Engineer: The target is a DUF6894 domain-containing protein from Mesorhizobium sp.: MPKYFFDFSDTGESSPDEAGTELASFEAAKAEAVRSLIEMTAEVPLGGTHRELTMSVRDESGRNLAQAVITFEVRVLD

The starting nanobody, numbered sequentially, is: EVQLVESGGGVVQPGGSLRLSCAASGFTFRISTMYWYRQAAGIERELIASIGRGGRTFYVDSVKGRFTISRDNSENTMYLQMNSLRAEDTGLYYCTARERDDDDPFGPSYRYWGQGTLVTVSS

This is the structural model for those sequences.
Amino acid sequence: MPKYFFDFSDTGESSPDEAGTELASFEAAKAEAVRSLIEMTAEVPLGGTHRELTMSVRDESGRNLAQAVITFEVRVLD
Amino acid sequence: EVQLVESGGGVVQPGGSLRLSCAASGFTFRISTMYWYRQAAGIERELIASIGRGGRTFYVDSVKGRFTISRDNSENTMYLQMNSLRAEDTGLYYCTARERDDDDPFGPSYRYWGQGTLVTVSS
């Protein structure tokens, strides 16, 4: 079963995945990246007016295959 | 009935080690994301570590290199190995879980909390 690695990033601060996860397919890995990213946004403190959070899918050879991205922005209106 | 029961807390000297356990029941542990939160007196609870259903871990900077989160799906148990403990690590340590009903990442999830186990680091 292929192994995939899920590297988290918060506005440039990286948290690489060293363990990896066996998943049946790349489609399963993309879904897991989205799920993991959404769950992480609920846990990190949200400061500032702009934020970019990413979960990147990497294979066993070290190749980056996909990246899930969430951005948010606070705009002050008059 | 959902239960998250923390154990392993206690009093330890600076530089010492403790291993916390969280025994889970009443929900599907193996598909849940598990977390450790910590609360010091007069401070909001803060995330310190998480472990995803596939074993992906995350640590806040203040514990990186000192704490190790792990899980055993066959025992429905999560662990936190805490090494090189410092006075600022003193607090109530909570086990918490997020369980999703289906594979939809935008679908509903349920959040469960334990009662906490006290860790005191004092000389």
């Amino acid at each position: 079963m292929p192994k995939y690695f899920f590297d988290f990033s918060d506005t440039g601060e990286s948290s690489p995945d060293e363990a990896g996860t066996e998943l049946a397919s790349f489609e399963a890995a993309k879904a897991e990246a989205v799920r993991s990213l959404i769950e992480m946004t609920a846990e990190v403190p949200l400061g500032g007016t702009h934020r970019e959070l990413t979960m990147s899918v990497r294979d066993e050879s070290g190749r980056n295959l996909a990246q899930a991205v969430i951005t948010f922005e606070v705009r002050v209106l008059d | 009935e959902v239960q998250l029961v923390e154990s392993g807390g206690g009093v330890v000297q600076p530089g010492g080690s403790l291993r916390l356990s969280c025994a889970a029941s009443g929900f599907t542990f193996r598909i849940s994301t598990m977390y450790w939160y910590r609360q010091a007196a007069g401070i909001e609870r803060e995330l310190i570590a998480s472990i995803g259903r596939g074993g992906r871990t995350f640590y806040v900077d203040s514990v990186k290199g000192r704490f190790t989160i792990s899980r055993d799906n066959s025992e429905n148990t999560m662990y936190l190995q805490m090494n090189s403990l410092r006075a600022e690590d003193t607090g109530l340590y909570y086990c918490t879980a997020r369980e999703r009903d289906d594979d939809d990442p935008f679908g509903p999830s349920y959040r469960y909390w334990g009662q906490g186990t006290l860790v005191t680091v004092s000389s």

Analyst: Every structure and outcome here is computed, not measured in an assay.

Engineer: What does R100Y/P105I in CDR3 do?

Analyst: Predicted affinity rises, making this the current lead. Arg100 forms a salt bridge with target Glu39 but sits near the positive Arg35; Tyr100 rests against Glu39 without that repulsion. Pro105 touches target Val34 and Arg35, whereas Ile105 lies along Arg35, Ile38 and Glu39. Charge relief, better coverage of this helix, or both could be responsible.

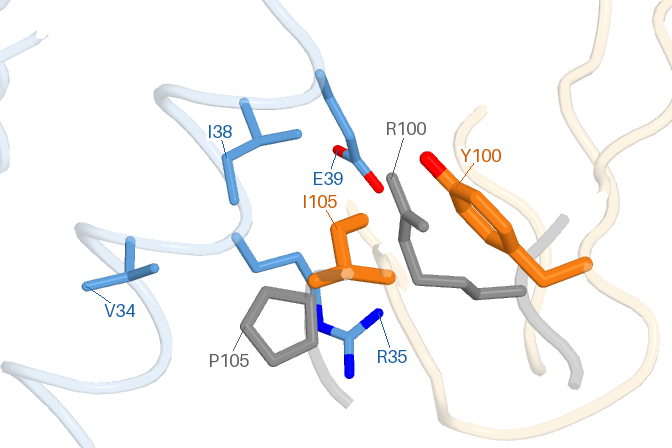
R100Y/P105I with target Val34, Arg35, Ile38 and Glu39: old side chains gray, new ones orange, target residues blue. Each close-up shows one of several predicted models, with close polar atoms joined by dashes; the text goes by what most predictions agree on, which may be fewer bonds.

Engineer: And T33H/F58I, in CDR1 and CDR2?

Analyst: Predicted affinity falls sharply. In the lead, Thr33 hydrogen-bonds to target Glu39, and Phe58 nestles against target Phe8 and Met40. The variant cannot be placed reliably, so crowding by histidine and lost aromatic packing are only guesses.

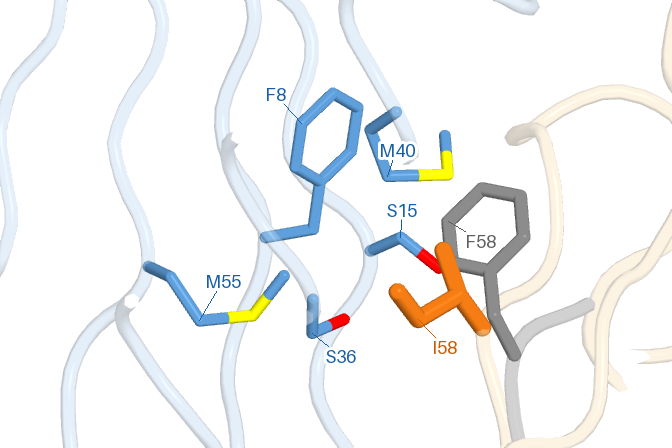
F58I with target Phe8, Ser15, Ser36, Met40 and Met55.

Engineer: What about G54Y in CDR2?

Analyst: It is expected to enhance affinity and joins the lead. Gly54 only grazes target Thr21, while Tyr54 reaches target Leu23, and the binder's Arg56 now rests on Thr21. The ring probably covers a hydrophobic patch that glycine leaves open.

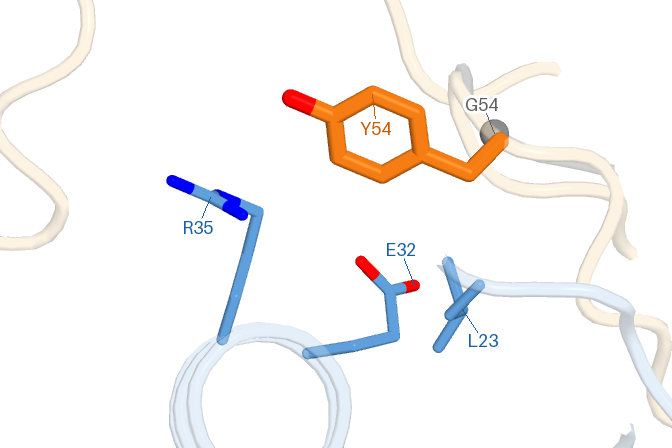
G54Y with target Leu23, Glu32 and Arg35.

Engineer: How does Y35L/Y59N fare?

Analyst: Predicted affinity drops. In CDR1, Leu35 still meets target Glu43 as tyrosine does, and CDR2 position 59 skims target Ser15 either way. Two aromatic rings are gone, but the contacts do not explain the loss.

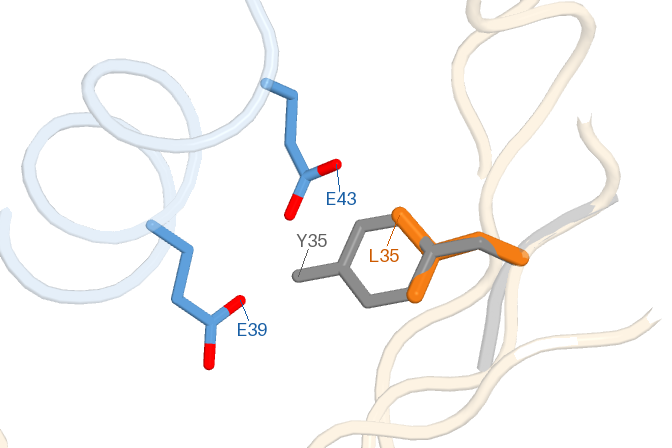
Y35L with target Glu39 and Glu43.

Engineer: What about D103E in CDR3?

Analyst: Predicted affinity is essentially unchanged, so Asp103 stays. Both acids only brush target Arg35, and the extra length seems to add nothing.

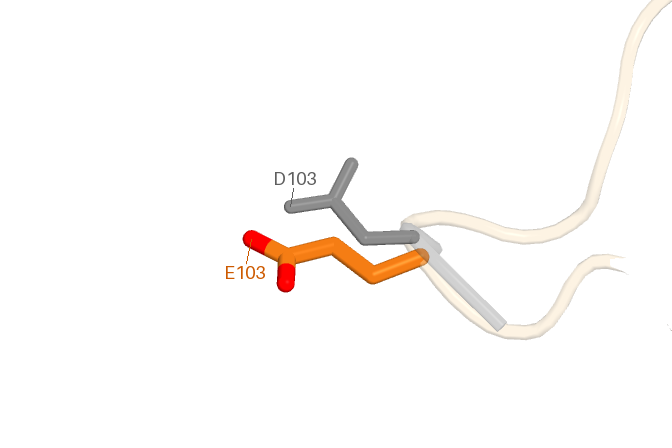
D103E, with no target residue near enough to draw.

Engineer: And Y35I/T57F?

Analyst: This pair is expected to reduce affinity greatly. Ile35 keeps contact with target Glu43, while CDR2 position 57 trades faint contact with target Ala19 and Thr21 for Pro16. The binder shifts, pulling its Tyr54 off target Leu23. That rearrangement may be the cost, though either mutation could cause it.

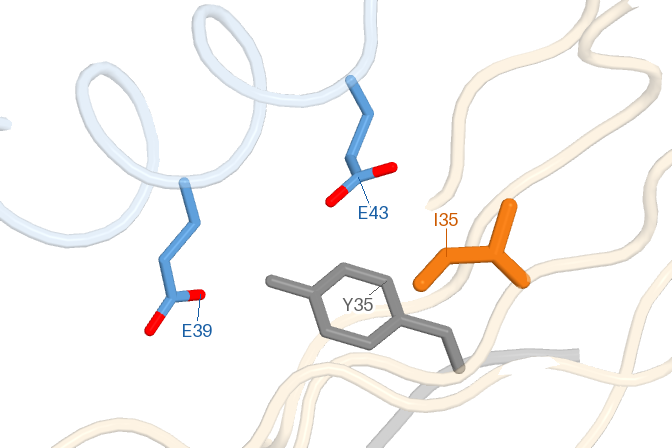
Y35I with target Glu39 and Glu43.

Engineer: What happens with Y35H/R56A?

Analyst: Predicted affinity falls. His35 still touches target Glu43. Arg56 lies against target Phe6 and Thr21, pairs with Glu32 and hydrogen-bonds to Ser36, whereas Ala56 meets only target Met55, and the binder moves. Losing that network plausibly hurts, but the histidine may contribute.

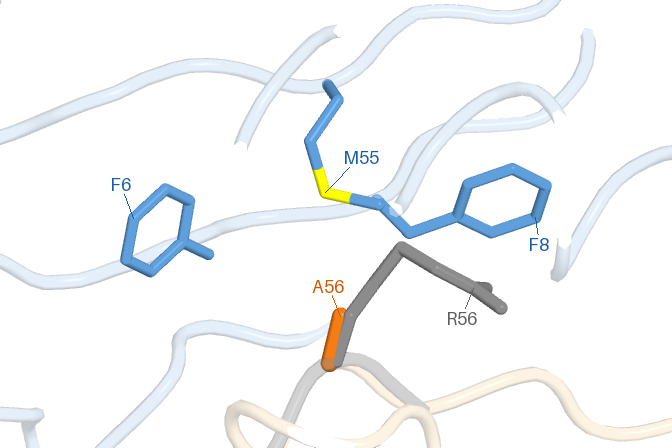
R56A with target Phe6, Phe8 and Met55, the old binder overlaid on the new pose.

Engineer: How about T33S/F106Y?

Analyst: A large fall in affinity is predicted. Ser33 keeps the hydrogen bond to target Glu39 but loses threonine's packing there. In CDR3, Tyr106 contacts target Ile38 just as phenylalanine does. The missing methyl may matter, as may a new hydroxyl beside a hydrophobic residue.

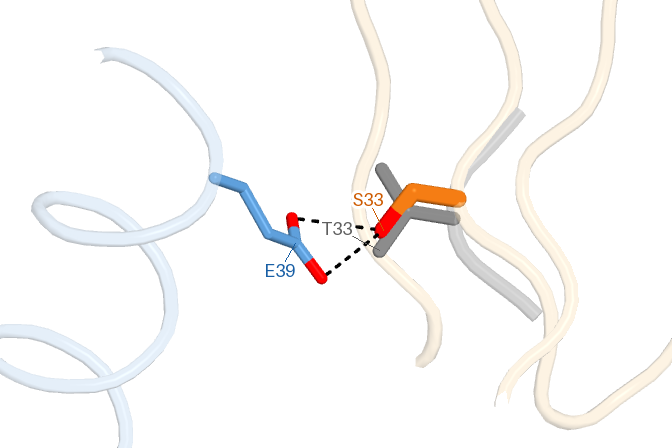
T33S with target Glu39.

Engineer: What does Y54F/R111Y give?

Analyst: Predicted affinity drops steeply, and no dependable pose emerges. The mutations remove the hydroxyl from Tyr54, which sits on target Leu23, and the CDR3 charge that pairs with target Glu43. The charge seems the likelier cause, but this round cannot separate them.

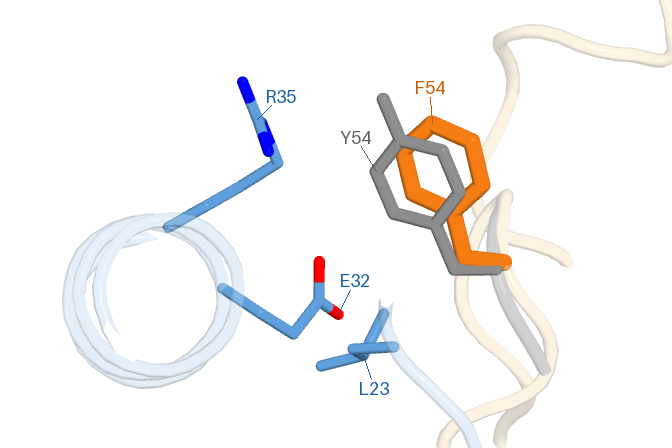
Y54F overlaid on the earlier pose, with target Leu23, Glu32 and Arg35.

Engineer: And T33S/Y54F?

Analyst: It is expected to reduce affinity. Phe54 keeps target Leu23 and adds Glu32. Ser33 again bonds to target Glu39 without packing against it, and the binder's Tyr100 loses its hydrogen bond to that glutamate. This suggests a looser fit around Glu39.

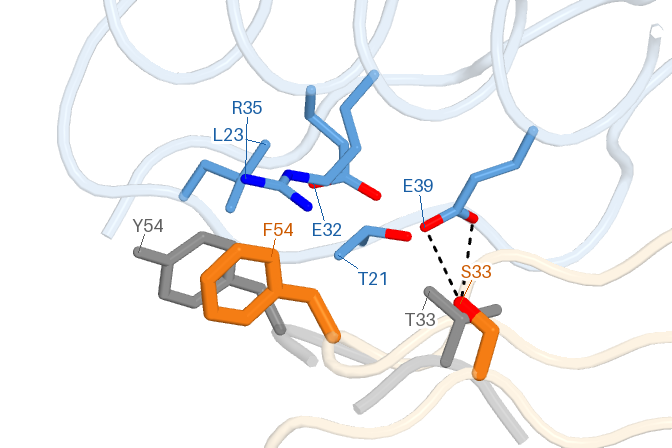
T33S/Y54F with target Thr21, Leu23, Glu32, Arg35 and Glu39.

Engineer: What about R111Y alone?

Analyst: Predicted affinity falls sharply, again without a reliable placement. This mutation is therefore damaging by itself, probably because neutral tyrosine cannot replace arginine's salt bridge to target Glu43.

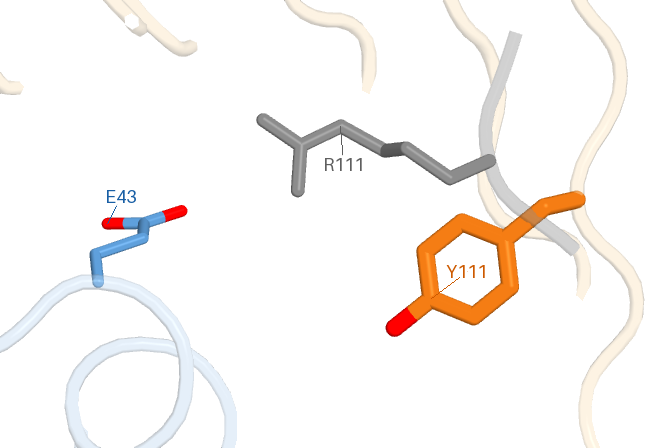
R111Y with target Glu43.

Engineer: How does Y54W do?

Analyst: Predicted affinity holds steady, and the lead keeps tyrosine. Tryptophan rests on the same target Leu23, so its larger ring appears to be accommodated without benefit.

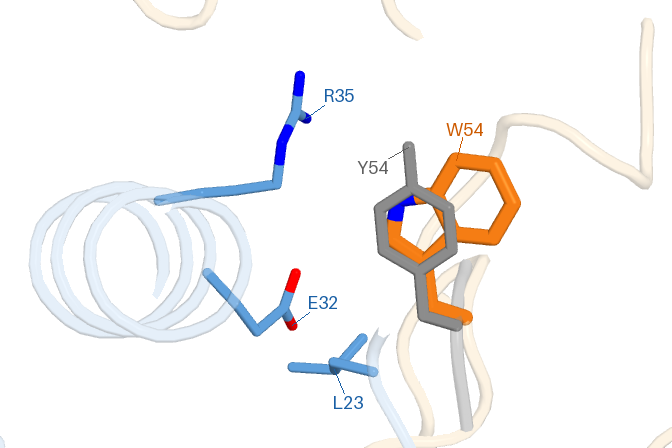
Y54W with target Leu23, Glu32 and Arg35.

Engineer: And Y54F by itself?

Analyst: No real change in affinity is expected, so Tyr54 stays. Phenylalanine also covers target Leu23, making the hydroxyl look dispensable. That points to T33S as the likely liability in T33S/Y54F.

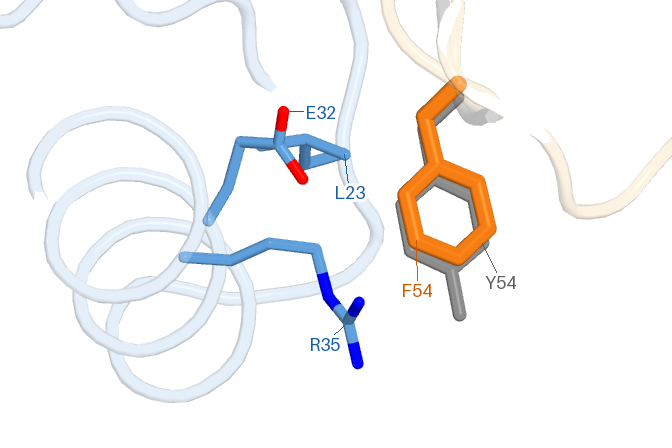
Y54F with target Leu23, Glu32 and Arg35.

Engineer: What does Y100W do?

Analyst: Predicted affinity stays level, and the mutation is not kept. Both rings lie against target Glu39 and donate a hydrogen bond to it, so they seem interchangeable here.

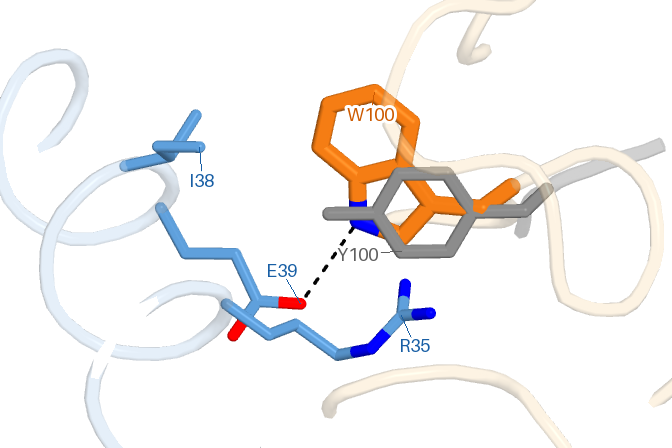
Y100W with target Arg35, Ile38 and Glu39.

Engineer: What about T28P/Y110R, in CDR1 and CDR3?

Analyst: Predicted affinity rises, and this becomes the current lead. Neither position touches the target consistently, before or after. Elsewhere, the binder's Asp103 gains a salt bridge to target Arg35, while its Thr33 and Tyr100 lose some contact with target Glu39. An indirect effect on loop shape is possible, but the contacts leave the cause unclear.

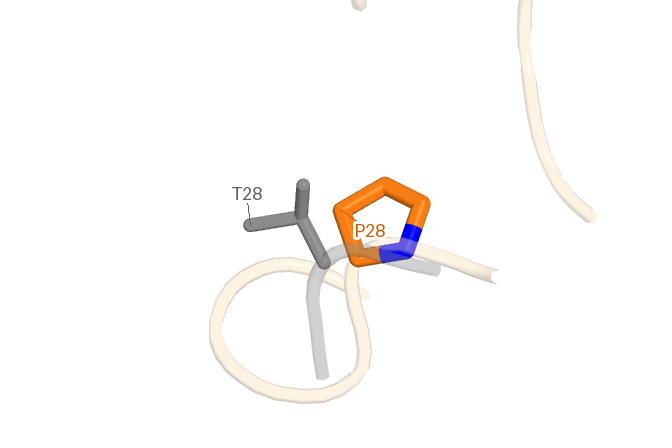
T28P, with no target residue near enough to draw.

Engineer: What happens with Y54G?

Analyst: This reversal is expected to reduce affinity greatly. Glycine gives up target Leu23 and merely brushes Thr21, and the binder's framework Lys64 loses hydrogen bonds to target Ser15 and the Pro16 backbone. The ring may help seat this whole side of the binder.

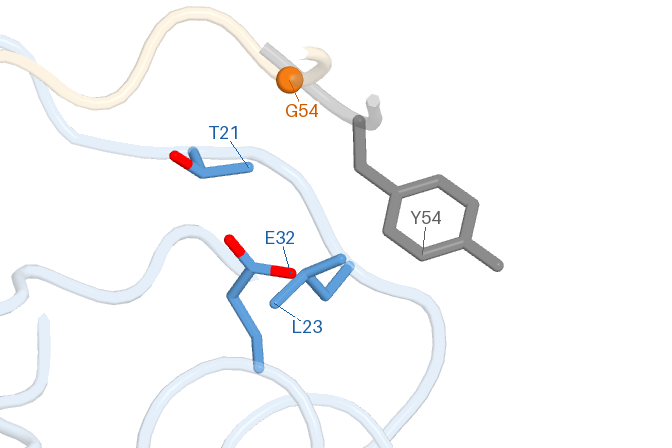
Y54G with target Thr21, Leu23 and Glu32.

Engineer: And D103E/R110Y?

Analyst: Predicted affinity falls. Glu103 loses aspartate's salt bridge to target Arg35, although the binder's Asp102 picks one up, and position 110 still has no stable contact. D103E is neutral in the earlier lead, which lacks that bridge, so either mutation could matter now.

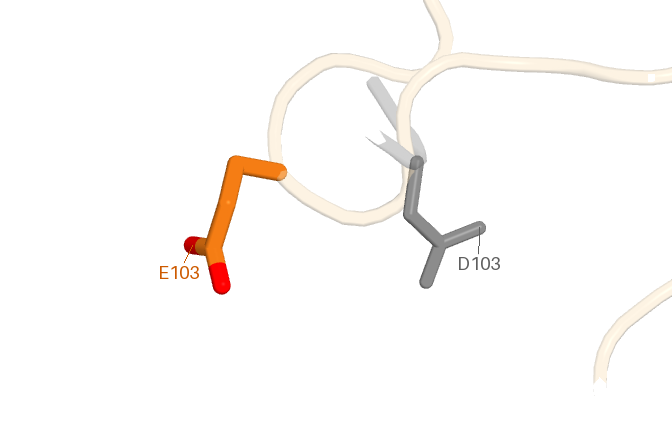
D103E, the old binder overlaid on the new pose, with no target residue near enough to draw.

Engineer: How does T33L/Y54V fare?

Analyst: Expected affinity drops steeply, with no trustworthy pose. Leucine cannot make threonine's side-chain hydrogen bond to target Glu39, and valine may be too short to reach target Leu23. Both explanations remain inferences.

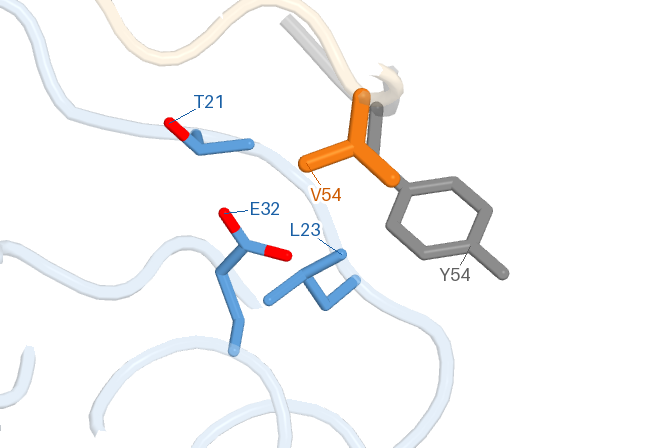
Y54V with target Thr21, Leu23 and Glu32.

Engineer: What about Y100N/D103T?

Analyst: The pair is expected to reduce affinity. In the current lead, Tyr100 only skims target Arg35 and Glu39, while Asp103 pairs with Arg35. Neither replacement holds a steady contact. Losing the salt bridge is a plausible cause, though it is not isolated.

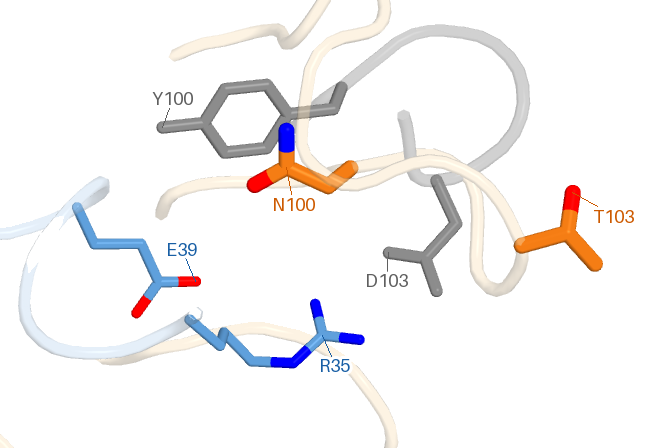
Y100N/D103T with target Arg35 and Glu39.

Engineer: Which design comes out best overall?

Analyst: The one carrying T28P/G54Y/R100Y/P105I/Y110R. Its predicted affinity is far above the starting design's, and its interface is modelled with confidence. Its sequence is: EVQLVESGGGVVQPGGSLRLSCAASGFPFRISTMYWYRQAAGIERELIASIGRYGRTFYVDSVKGRFTISRDNSENTMYLQMNSLRAEDTGLYYCTAREYDDDDIFGPSRRYWGQGTLVTVSS

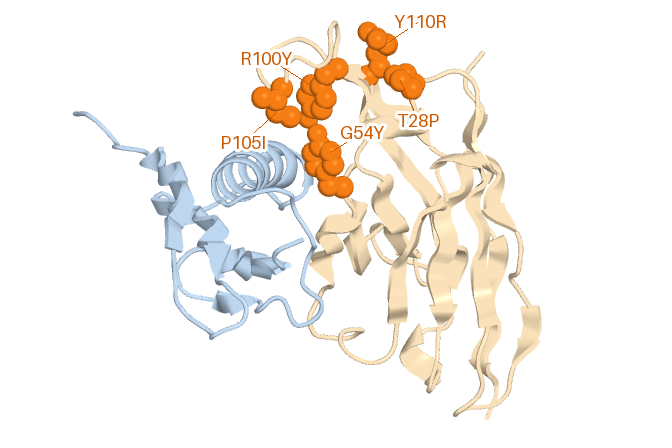
The whole final complex, target pale blue and binder pale orange, with side chains that differ from the start as orange spheres.

Engineer: So what does this target want from a binder?

Analyst: The predictions favor complementary partners along the target's charged helix. Its Glu43 takes salt bridges from the binder's Arg98 and Arg111, a hydrogen bond from Tyr37 and packing from Tyr35. Its Glu39 suits threonine at binder position 33, and its Arg35 pairs with binder Asp103. The binder's hydrophobic Ile105 and Phe106 cover target Ile38, and either tyrosine or tryptophan serves at 100.

In CDR2, they favor an aromatic ring at 54 over target Leu23, with tyrosine, phenylalanine and tryptophan about equal. Arg56 supplies a long, positive side chain for target Phe6 and Glu32, and Phe58 a ring for target Phe8 and Met40.

The clearest things to avoid are glycine at 54 and tyrosine in place of Arg111. Replacing Thr33 or Tyr35 also lowers predicted affinity each time, though always alongside another mutation. Pro28 and Arg110 are favored together, for reasons the contacts do not settle.